A loop histidine, lying just ahead of a helix and beside a patch of nonpolar side chains, marks the site considered here on an HPr family phosphocarrier protein from Planctomycetia. All structures and binding outcomes below are computed; none is measured.

Target sequence: MTELVQTVRREVTLTIENGLHLQPISQIVRCAQSFAAAVTVLHGGKRADAKSAFDLMLLGAECGARMTVEASGADASAALAAIEALFESGFGSLEAAGH

Starting minibinder, 74 residues: NNEISALENIDFIINDILKSMPGDQQKAVREAIKKVKEKIKKKGGNKDTEMEIYRILKKIVEDYLKKRKKKKED

Backbone model:
Amino acid sequence: MTELVQTVRREVTLTIENGLHLQPISQIVRCAQSFAAAVTVLHGGKRADAKSAFDLMLLGAECGARMTVEASGADASAALAAIEALFESGFGSLEAAGH
Amino acid sequence: NNEISALENIDFIINDILKSMPGDQQKAVREAIKKVKEKIKKKGGNKDTEMEIYRILKKIVEDYLKKRKKKKED
Repeated sequence: MTELVQTVRREVTLTIENGLHLQPISQIVRCAQSFAAAVTVLHGGKRADAKSAFDLMLLGAECGARMTVEASGADASAALAAIEALFESGFGSLEAAGH
Repeated sequence: NNEISALENIDFIINDILKSMPGDQQKAVREAIKKVKEKIKKKGGNKDTEMEIYRILKKIVEDYLKKRKKKKED
């Protein structure tokens, strides 16, 4: 029996004034590592493994960046939802840009 | 005080980044970060701490990637 691998994607917006610095990177990595799914963040034609702080740092995403998060694997939908929630909450930070 | 928690999160990320680098580069990064942490204790601000460490890490990684590219060309 062949199990289908689904790739799900969501667009998110980075709302932190100082961009994707170490604190939001830490939250993304910790979150993504808790899932079995492969999670990829896309920005500016670059791809980053969300489980790699090295990759995420090199994206160079700034406040206002529109990014795509892709996930594939058995728990891909849960992983994507969790990552999306981090972006929506502004990573629980007071530095989130005002609405 | 949230200053200690922010530094602990930074250390987690630093260790993850260093796994991707050679051991001699790891020593250089750890010494650079130690100096930054000492400066920040004197100033007392943790928000500036993270951004300063981020800038140092990014520069070190970019320099490492440039050296790797040059080595291939030579």

The binder presents helices 1 and 3 to the target. Each round edits the running best, initially this starting design. Residues belong to the binder unless identified as the target's.

Round 1 makes Ile13→Met + Ser20→Val + Glu50→Phe + Lys58→Met. Ile13 touches target Ile25, Ser26 and Ala53, Ser20 meets target Phe54, and Lys58 grazes target Met57. Glu50 hydrogen-bonds to the target's His21 and the backbone of its Leu22 and Gln23. The variant greatly underperforms in silico and cannot be placed reliably. Phenylalanine's inability to make those bonds is one plausible cause.

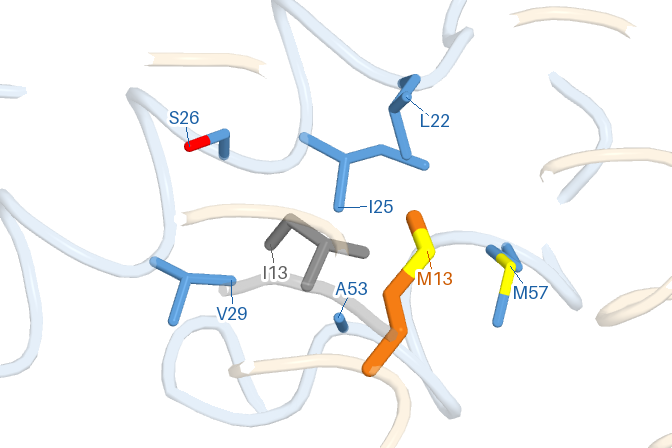
Ile13→Met, old side chain gray and new orange, with target Ile25, Ser26 and Ala53 in blue. In every panel, a dashed line is a polar contact in that particular model; the text follows the consensus of the predictions, so the two can differ.

Round 2 tries Asp16→Asn + Lys47→Met + Leu65→Lys. Asp16 hydrogen-bonds to the backbone of target Ala53, Lys47 has no steady partner, and Leu65 touches target Leu58. The predicted effect is strongly positive, and all three edits are kept. Asn16 adds a bond to the backbone of target Lys51, Met47 lies against target His21, and Lys65 reaches target Phe54 and Leu58. An amide can donate hydrogen bonds to backbone carbonyls, unlike a carboxylate, which may account for part of the gain.

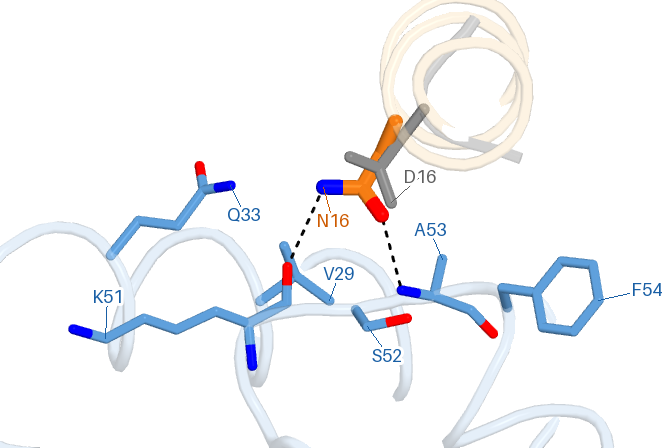
Asp16→Asn beside target Lys51, Ser52 and Ala53.

Round 3 combines Phe12→Glu + Asn16→Asp + Met47→Ser + Tyr54→Phe. Phe12 covers target Ser26, Val29 and Arg30, Tyr54 covers target His21, Leu22 and Met57, and Asn16 and Met47 hold the contacts just described. The predicted effect is strongly negative, and no dependable complex emerges. Placing carboxylates against target Val29 and the target backbone is a likely cost.

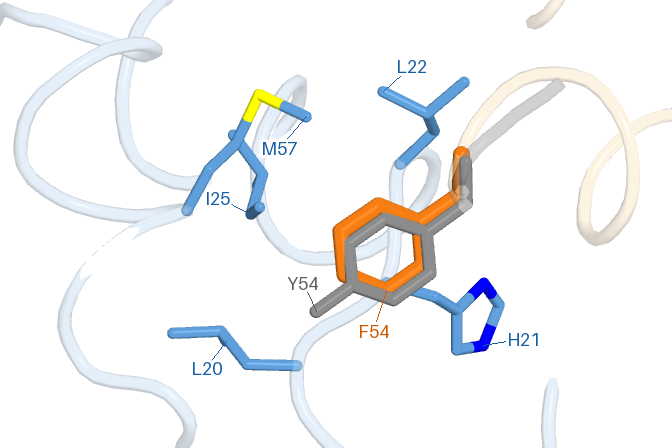
Tyr54→Phe near target His21, Leu22 and Met57.

In round 4 the edits are Asn9→Asp + Phe12→Tyr + Leu57→Glu. Asn9 hydrogen-bonds to target Ser26 and Arg30, which Phe12 also touches, and Leu57 contacts target Met57. This design underperforms badly in silico, with its placement uncertain. The charge at position 57 may be poorly accommodated in nonpolar surroundings.

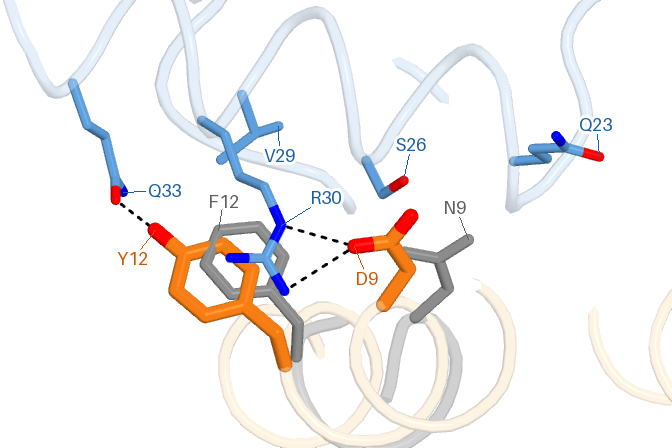
Phe12→Tyr + Asn9→Asp with target Ser26, Val29 and Arg30.

Round 5 introduces Asn2→Pro + Ile13→Val + Ser20→Lys + Asp74→Gln. Of these, only Ile13 now has steady contacts, with target Leu22, Ile25, Ser26 and Ala53. The variant outperforms the running best in silico and replaces it. Val13 retains target Leu22 and Ser26, while Lys20 lies along target Phe54 and forms a salt bridge with target Asp55. Lysine's long, positively tipped chain seems suited to that pair, although its contribution is not isolated.

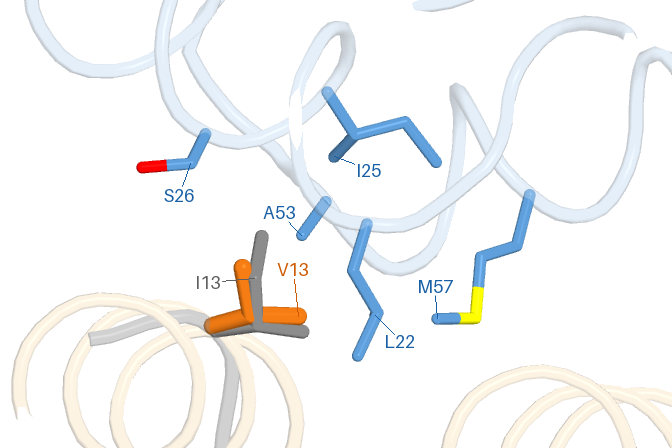
Ile13→Val among target Leu22, Ile25 and Ser26.

Round 6 tests Asn9→Asp + Val13→Ile + Glu50→Asp. Asn9 bonds to target Ser26 and Arg30, Val13 touches target Leu22 and Ser26, and Glu50 bonds along target residues 21 to 23. A large negative effect is predicted. Ile13 regains target Ile25 and Ala53, but Asp9 loses the bond to target Arg30, and Asp50 the backbone bond to target Leu22. Aspartate may be too short for position 50.

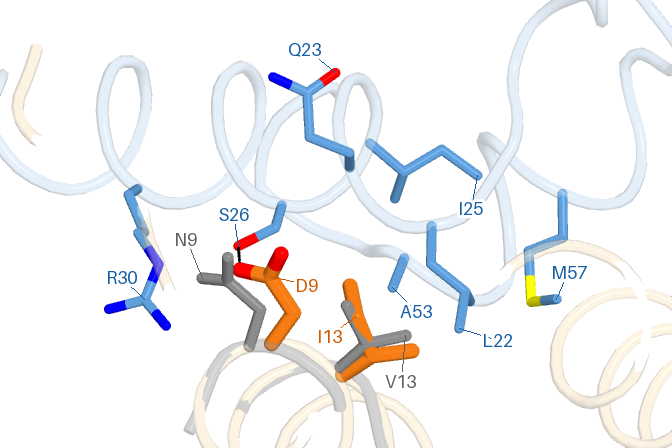
Val13→Ile + Asn9→Asp facing target Ile25, Ser26 and Arg30.

Round 7 applies Asn16→Ser + Tyr54→Met + Leu57→Met + Lys65→Thr. Asn16 bonds to the backbone of target Lys51 and Ala53, Tyr54 spans target residues 20 to 22, Leu57 meets target Met57, and Lys65 meets target Leu58. In silico, the design underperforms by a wide margin. Ser16 loses target Lys51, Met54 loses target Leu20, Thr65 makes only faint contact, and the Lys20 salt bridge disappears. Several losses probably add up.

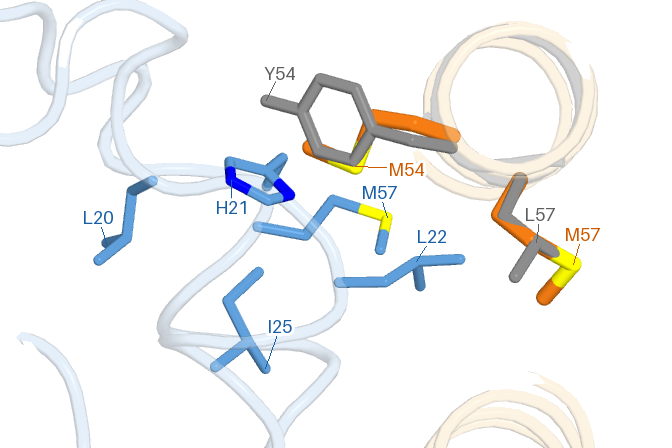
Binder edits Tyr54→Met + Leu57→Met near target His21, Leu22 and Met57.

Round 8 makes Ala6→Met + Glu62→Val. Ala6 has no steady contact, and Glu62 only brushes target Leu58. The predicted effect is positive, so both edits carry forward. Neither new residue gains a contact. Elsewhere, Ile10 meets target Leu22, Met47 reaches target Asn18, and Tyr54 trades contact with target Leu22 for a backbone bond to target Leu20. The benefit may be indirect.

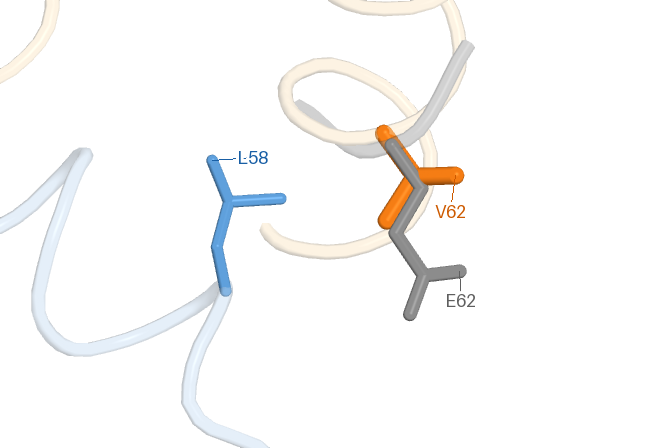
Glu62→Val beside target Leu58.

Round 9 pairs Lys27→Gly + Tyr54→His. Lys27 sits on helix 2, off the interface, while Tyr54 contacts target Leu20, His21 and Met57. The predicted effect is neutral, and the running best stands. His54 keeps target His21 and Met57 without the backbone bond, suggesting that a ring matters more here than the hydroxyl.

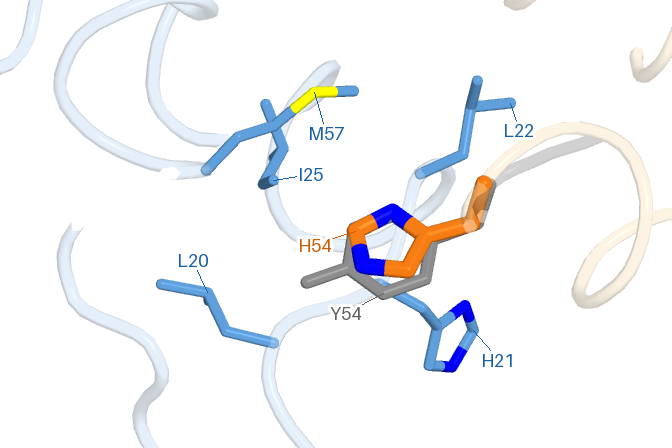
Tyr54→His with target Leu20, His21 and Met57.

Round 10 tries Asn16→Leu + Met47→His. Asn16 holds the backbone of target Lys51 and Ala53, and Met47 touches target Asn18 and His21. The variant underperforms severely in silico. Leu16 still touches target Ala53 but loses its hydrogen bonds, His47 bonds to target Asn18 but leaves target His21, and the Lys20 salt bridge goes. Nonpolar bulk appears a poor substitute for the amide.

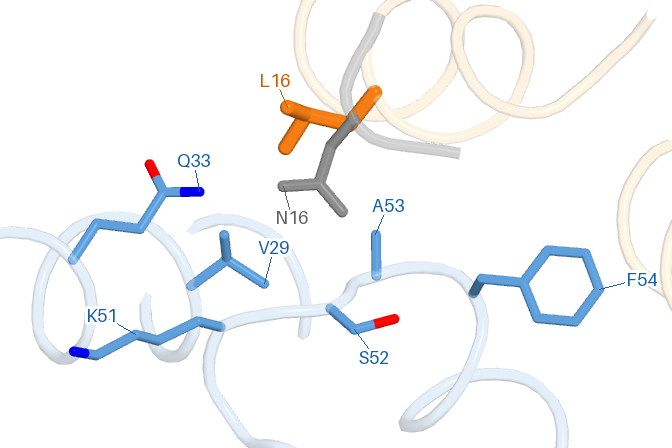
Asn16→Leu near target Lys51, Ser52 and Ala53.

Round 11 brings Met21→Leu + Tyr54→Gly + Leu57→Ile + Lys65→Gln. The old residues touch, respectively, the target's Phe54, His21 loop, Met57 and Leu58. The predicted effect is large and negative. Ile57 and Gln65 maintain contact, but Leu21 and Gly54 scarcely reach the target. Glycine probably leaves a gap where the ring was and may destabilize helix 3.

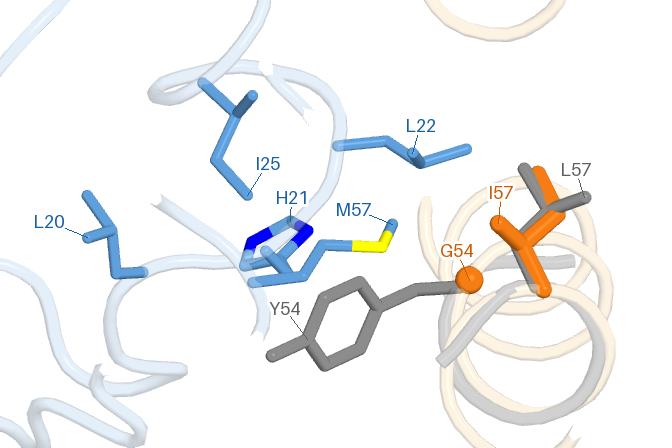
Tyr54→Gly + Leu57→Ile opposite target His21, Leu22 and Met57.

Round 12 combines Asn9→Asp + Met47→Ile + Glu50→Thr + Met51→Gln. Asn9 bonds to target Arg30, Glu50 bonds to target His21 and Gln23, and both methionines touch target Asn18 and His21. The design greatly underperforms in silico. Asp9 forms a salt bridge with target Arg30 and Gln51 bonds to target Asn18, but positions 47, 50 and 51 all release target His21, the likeliest source of the decline.

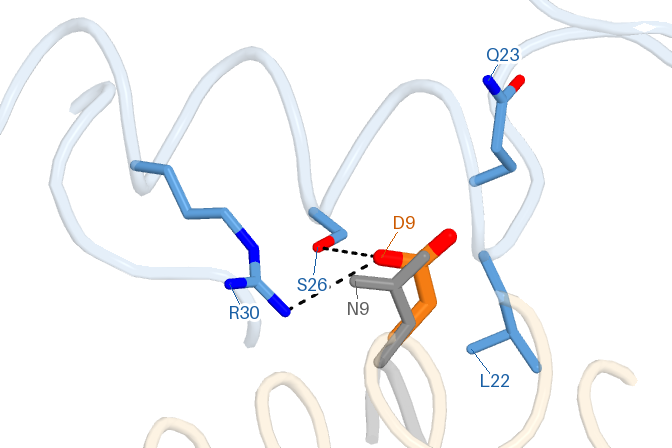
Asn9→Asp near target Ser26 and Arg30.

Round 13 makes Glu50→Gly + Tyr64→Ala, where Glu50 bonds to target His21 and Gln23 and Tyr64 touches target Phe54. A strongly negative effect is predicted. Ala64 still meets target Phe54, whereas Gly50 loses the hydrogen bonds. This points toward position 50, though the missing ring at 64 could contribute.

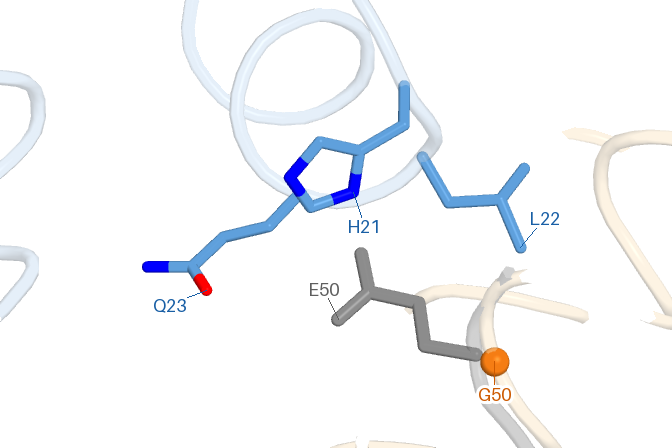
Glu50→Gly beside target His21, Leu22 and Gln23.

In round 14, Asn9→Asp + Ile14→Ala changes a partner of target Ser26 and Arg30 and an isoleucine with no steady target contact. The variant underperforms in silico. Asp9 bonds to target Ser26 and pairs with target Arg30, while Tyr54 loses its backbone bond. Ile14 may support the binder's own fold.

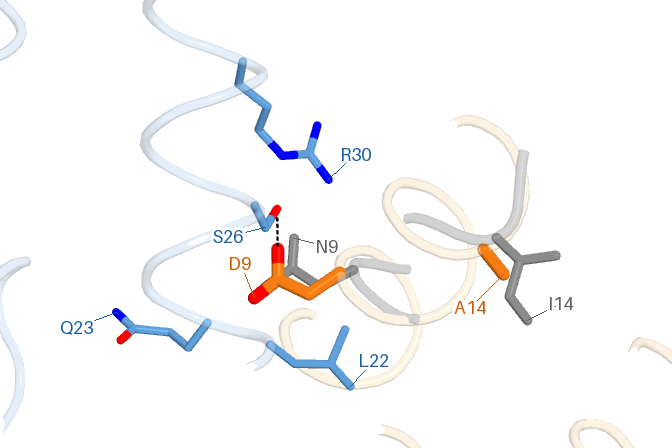
Asn9→Asp + Ile14→Ala, with target Leu22, Ser26 and Arg30.

Round 15 tests Glu8→Asp + Glu52→Lys. Glu8 grazes target Arg30, and Glu52 has no steady partner. The prediction is essentially unchanged, and neither edit is kept. Both replacements stay peripheral, which probably explains the tolerance.

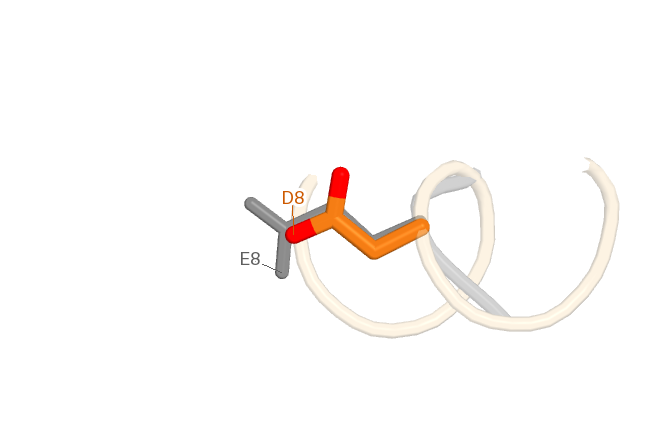
Glu8→Asp, with no target residue close enough to draw.

Round 16 applies Asn9→Asp + Asp48→Ala + Tyr54→His. Asn9 contacts target Ser26 and Arg30, Tyr54 contacts target Leu20, His21 and Met57, and Asp48 is off the interface. The predicted effect is negative. Asp9 pairs with target Arg30, but His54 loses target Leu20, Ile10 loses target Leu22, and Met21 loses target Phe54. Either removal of Asp48 or the combination could be responsible.

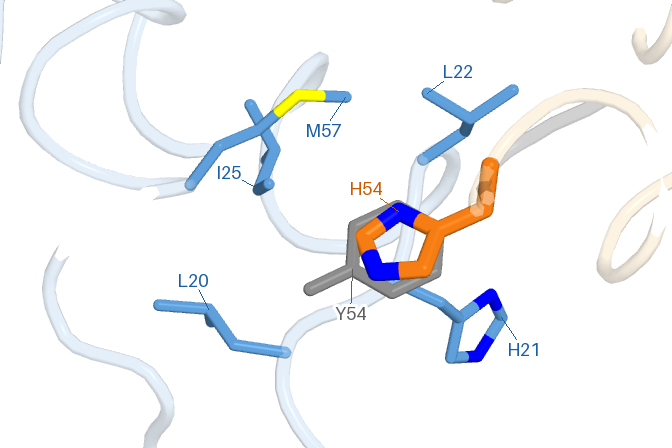
Tyr54→His facing target Leu20, His21 and Met57.

Round 17 tries Asn9→Asp + Lys34→Ala + Ile53→Val. Asn9 has the same partners, Lys34 has none on the target, and Ile53 touches target Leu22. In silico the variant roughly matches the running best, which is retained. Val53 preserves its contact, and the salt bridge from Asp9 to target Arg30 brings no evident advantage over asparagine's hydrogen bond.

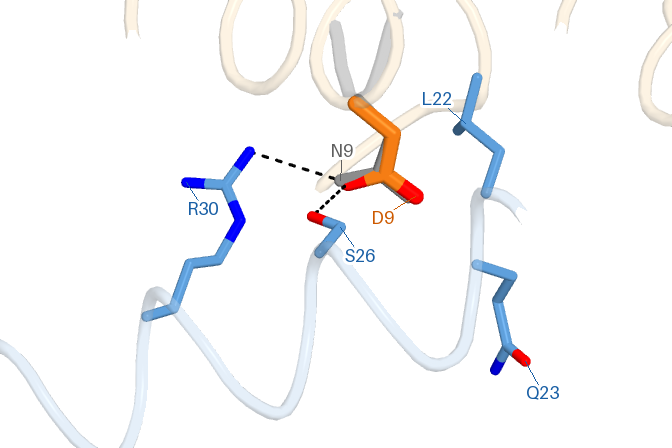
Asn9→Asp with target Gln23, Ser26 and Arg30.

Round 18 makes Ser5→Ala + Ile33→Lys, at positions without steady target contacts. The design underperforms in silico. Neither replacement engages the target, and Ile10 loses target Leu22 as Tyr54 gains it. These contacts explain little; a charge at position 33 might disturb the fold around helix 2.

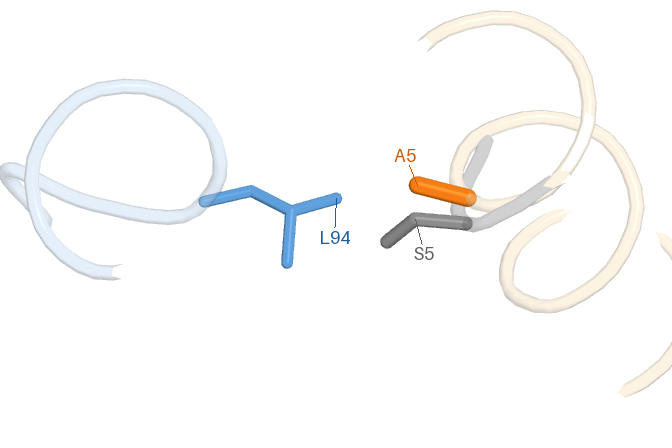
Ser5→Ala with target Leu94.

Round 19 combines Asn9→His + Ile17→Leu + Met47→Tyr + Glu50→Pro. Asn9 bonds to target Arg30, Ile17 touches target Ala53 and Phe54, and Met47 and Glu50 engage target His21. The predicted effect is strongly negative. His9 bonds to target Ser26 instead, Leu17 loses target Ala53, Tyr47 disengages, and Pro50 merely brushes target Leu22. Proline removes the glutamate's bonds and probably strains helix 3.

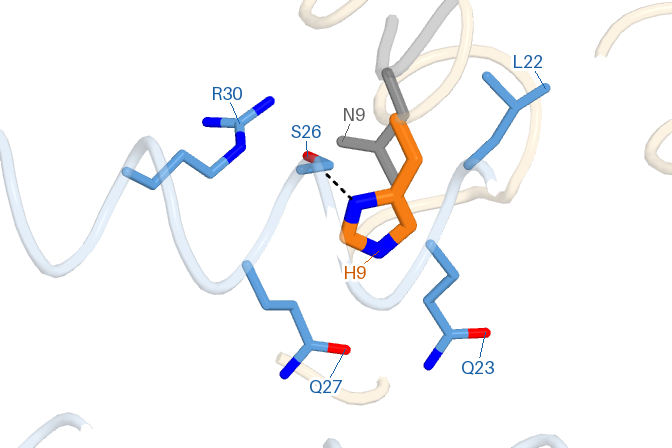
Asn9→His near target Gln23, Ser26 and Arg30.

The overall best is the round 8 design, which greatly outperforms the start in silico and has a confidently predicted interface. It carries Asn2→Pro + Ala6→Met + Ile13→Val + Asp16→Asn + Ser20→Lys + Lys47→Met + Glu62→Val + Leu65→Lys + Asp74→Gln.

Final sequence: NPEISMLENIDFVINNILKKMPGDQQKAVREAIKKVKEKIKKKGGNMDTEMEIYRILKKIVVDYKKKRKKKKEQ

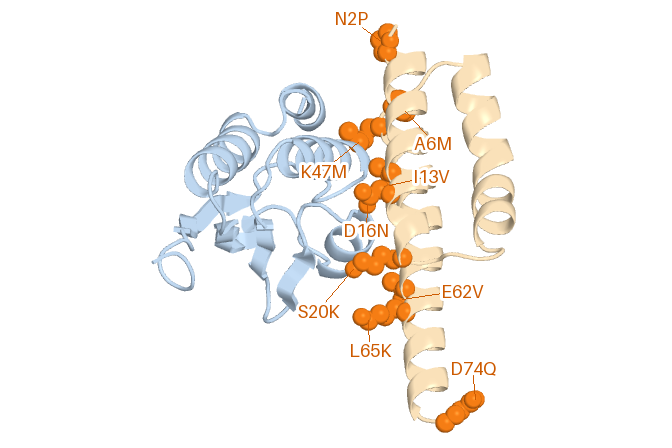
The final complex, target pale blue and binder pale orange, with side chains that differ from the start as orange spheres.

The predictions favor a binder that surrounds target His21, with glutamate at position 50 bonding to that side chain and the nearby backbone, methionines at 47 and 51, and a ring at 54. On helix 1 they favor asparagine at 16 for the backbone of target Lys51 and Ala53, lysine at 20 for target Phe54 and Asp55, and a small polar residue at 9 for target Ser26 and Arg30. Nonpolar side chains complete the modelled interface: 10, 13 and 53 on target Leu22, 12 on target Val29, 57 on target Met57, and 17, 21, 61 and 64 around target Phe54. Because edits came in groups, individual preferences remain inferences. The predictions disfavor designs that replace Glu50 or Asn16, put acids at 12 or 57, remove the ring at 54, or give up the possibly structural isoleucines at 14 and 33.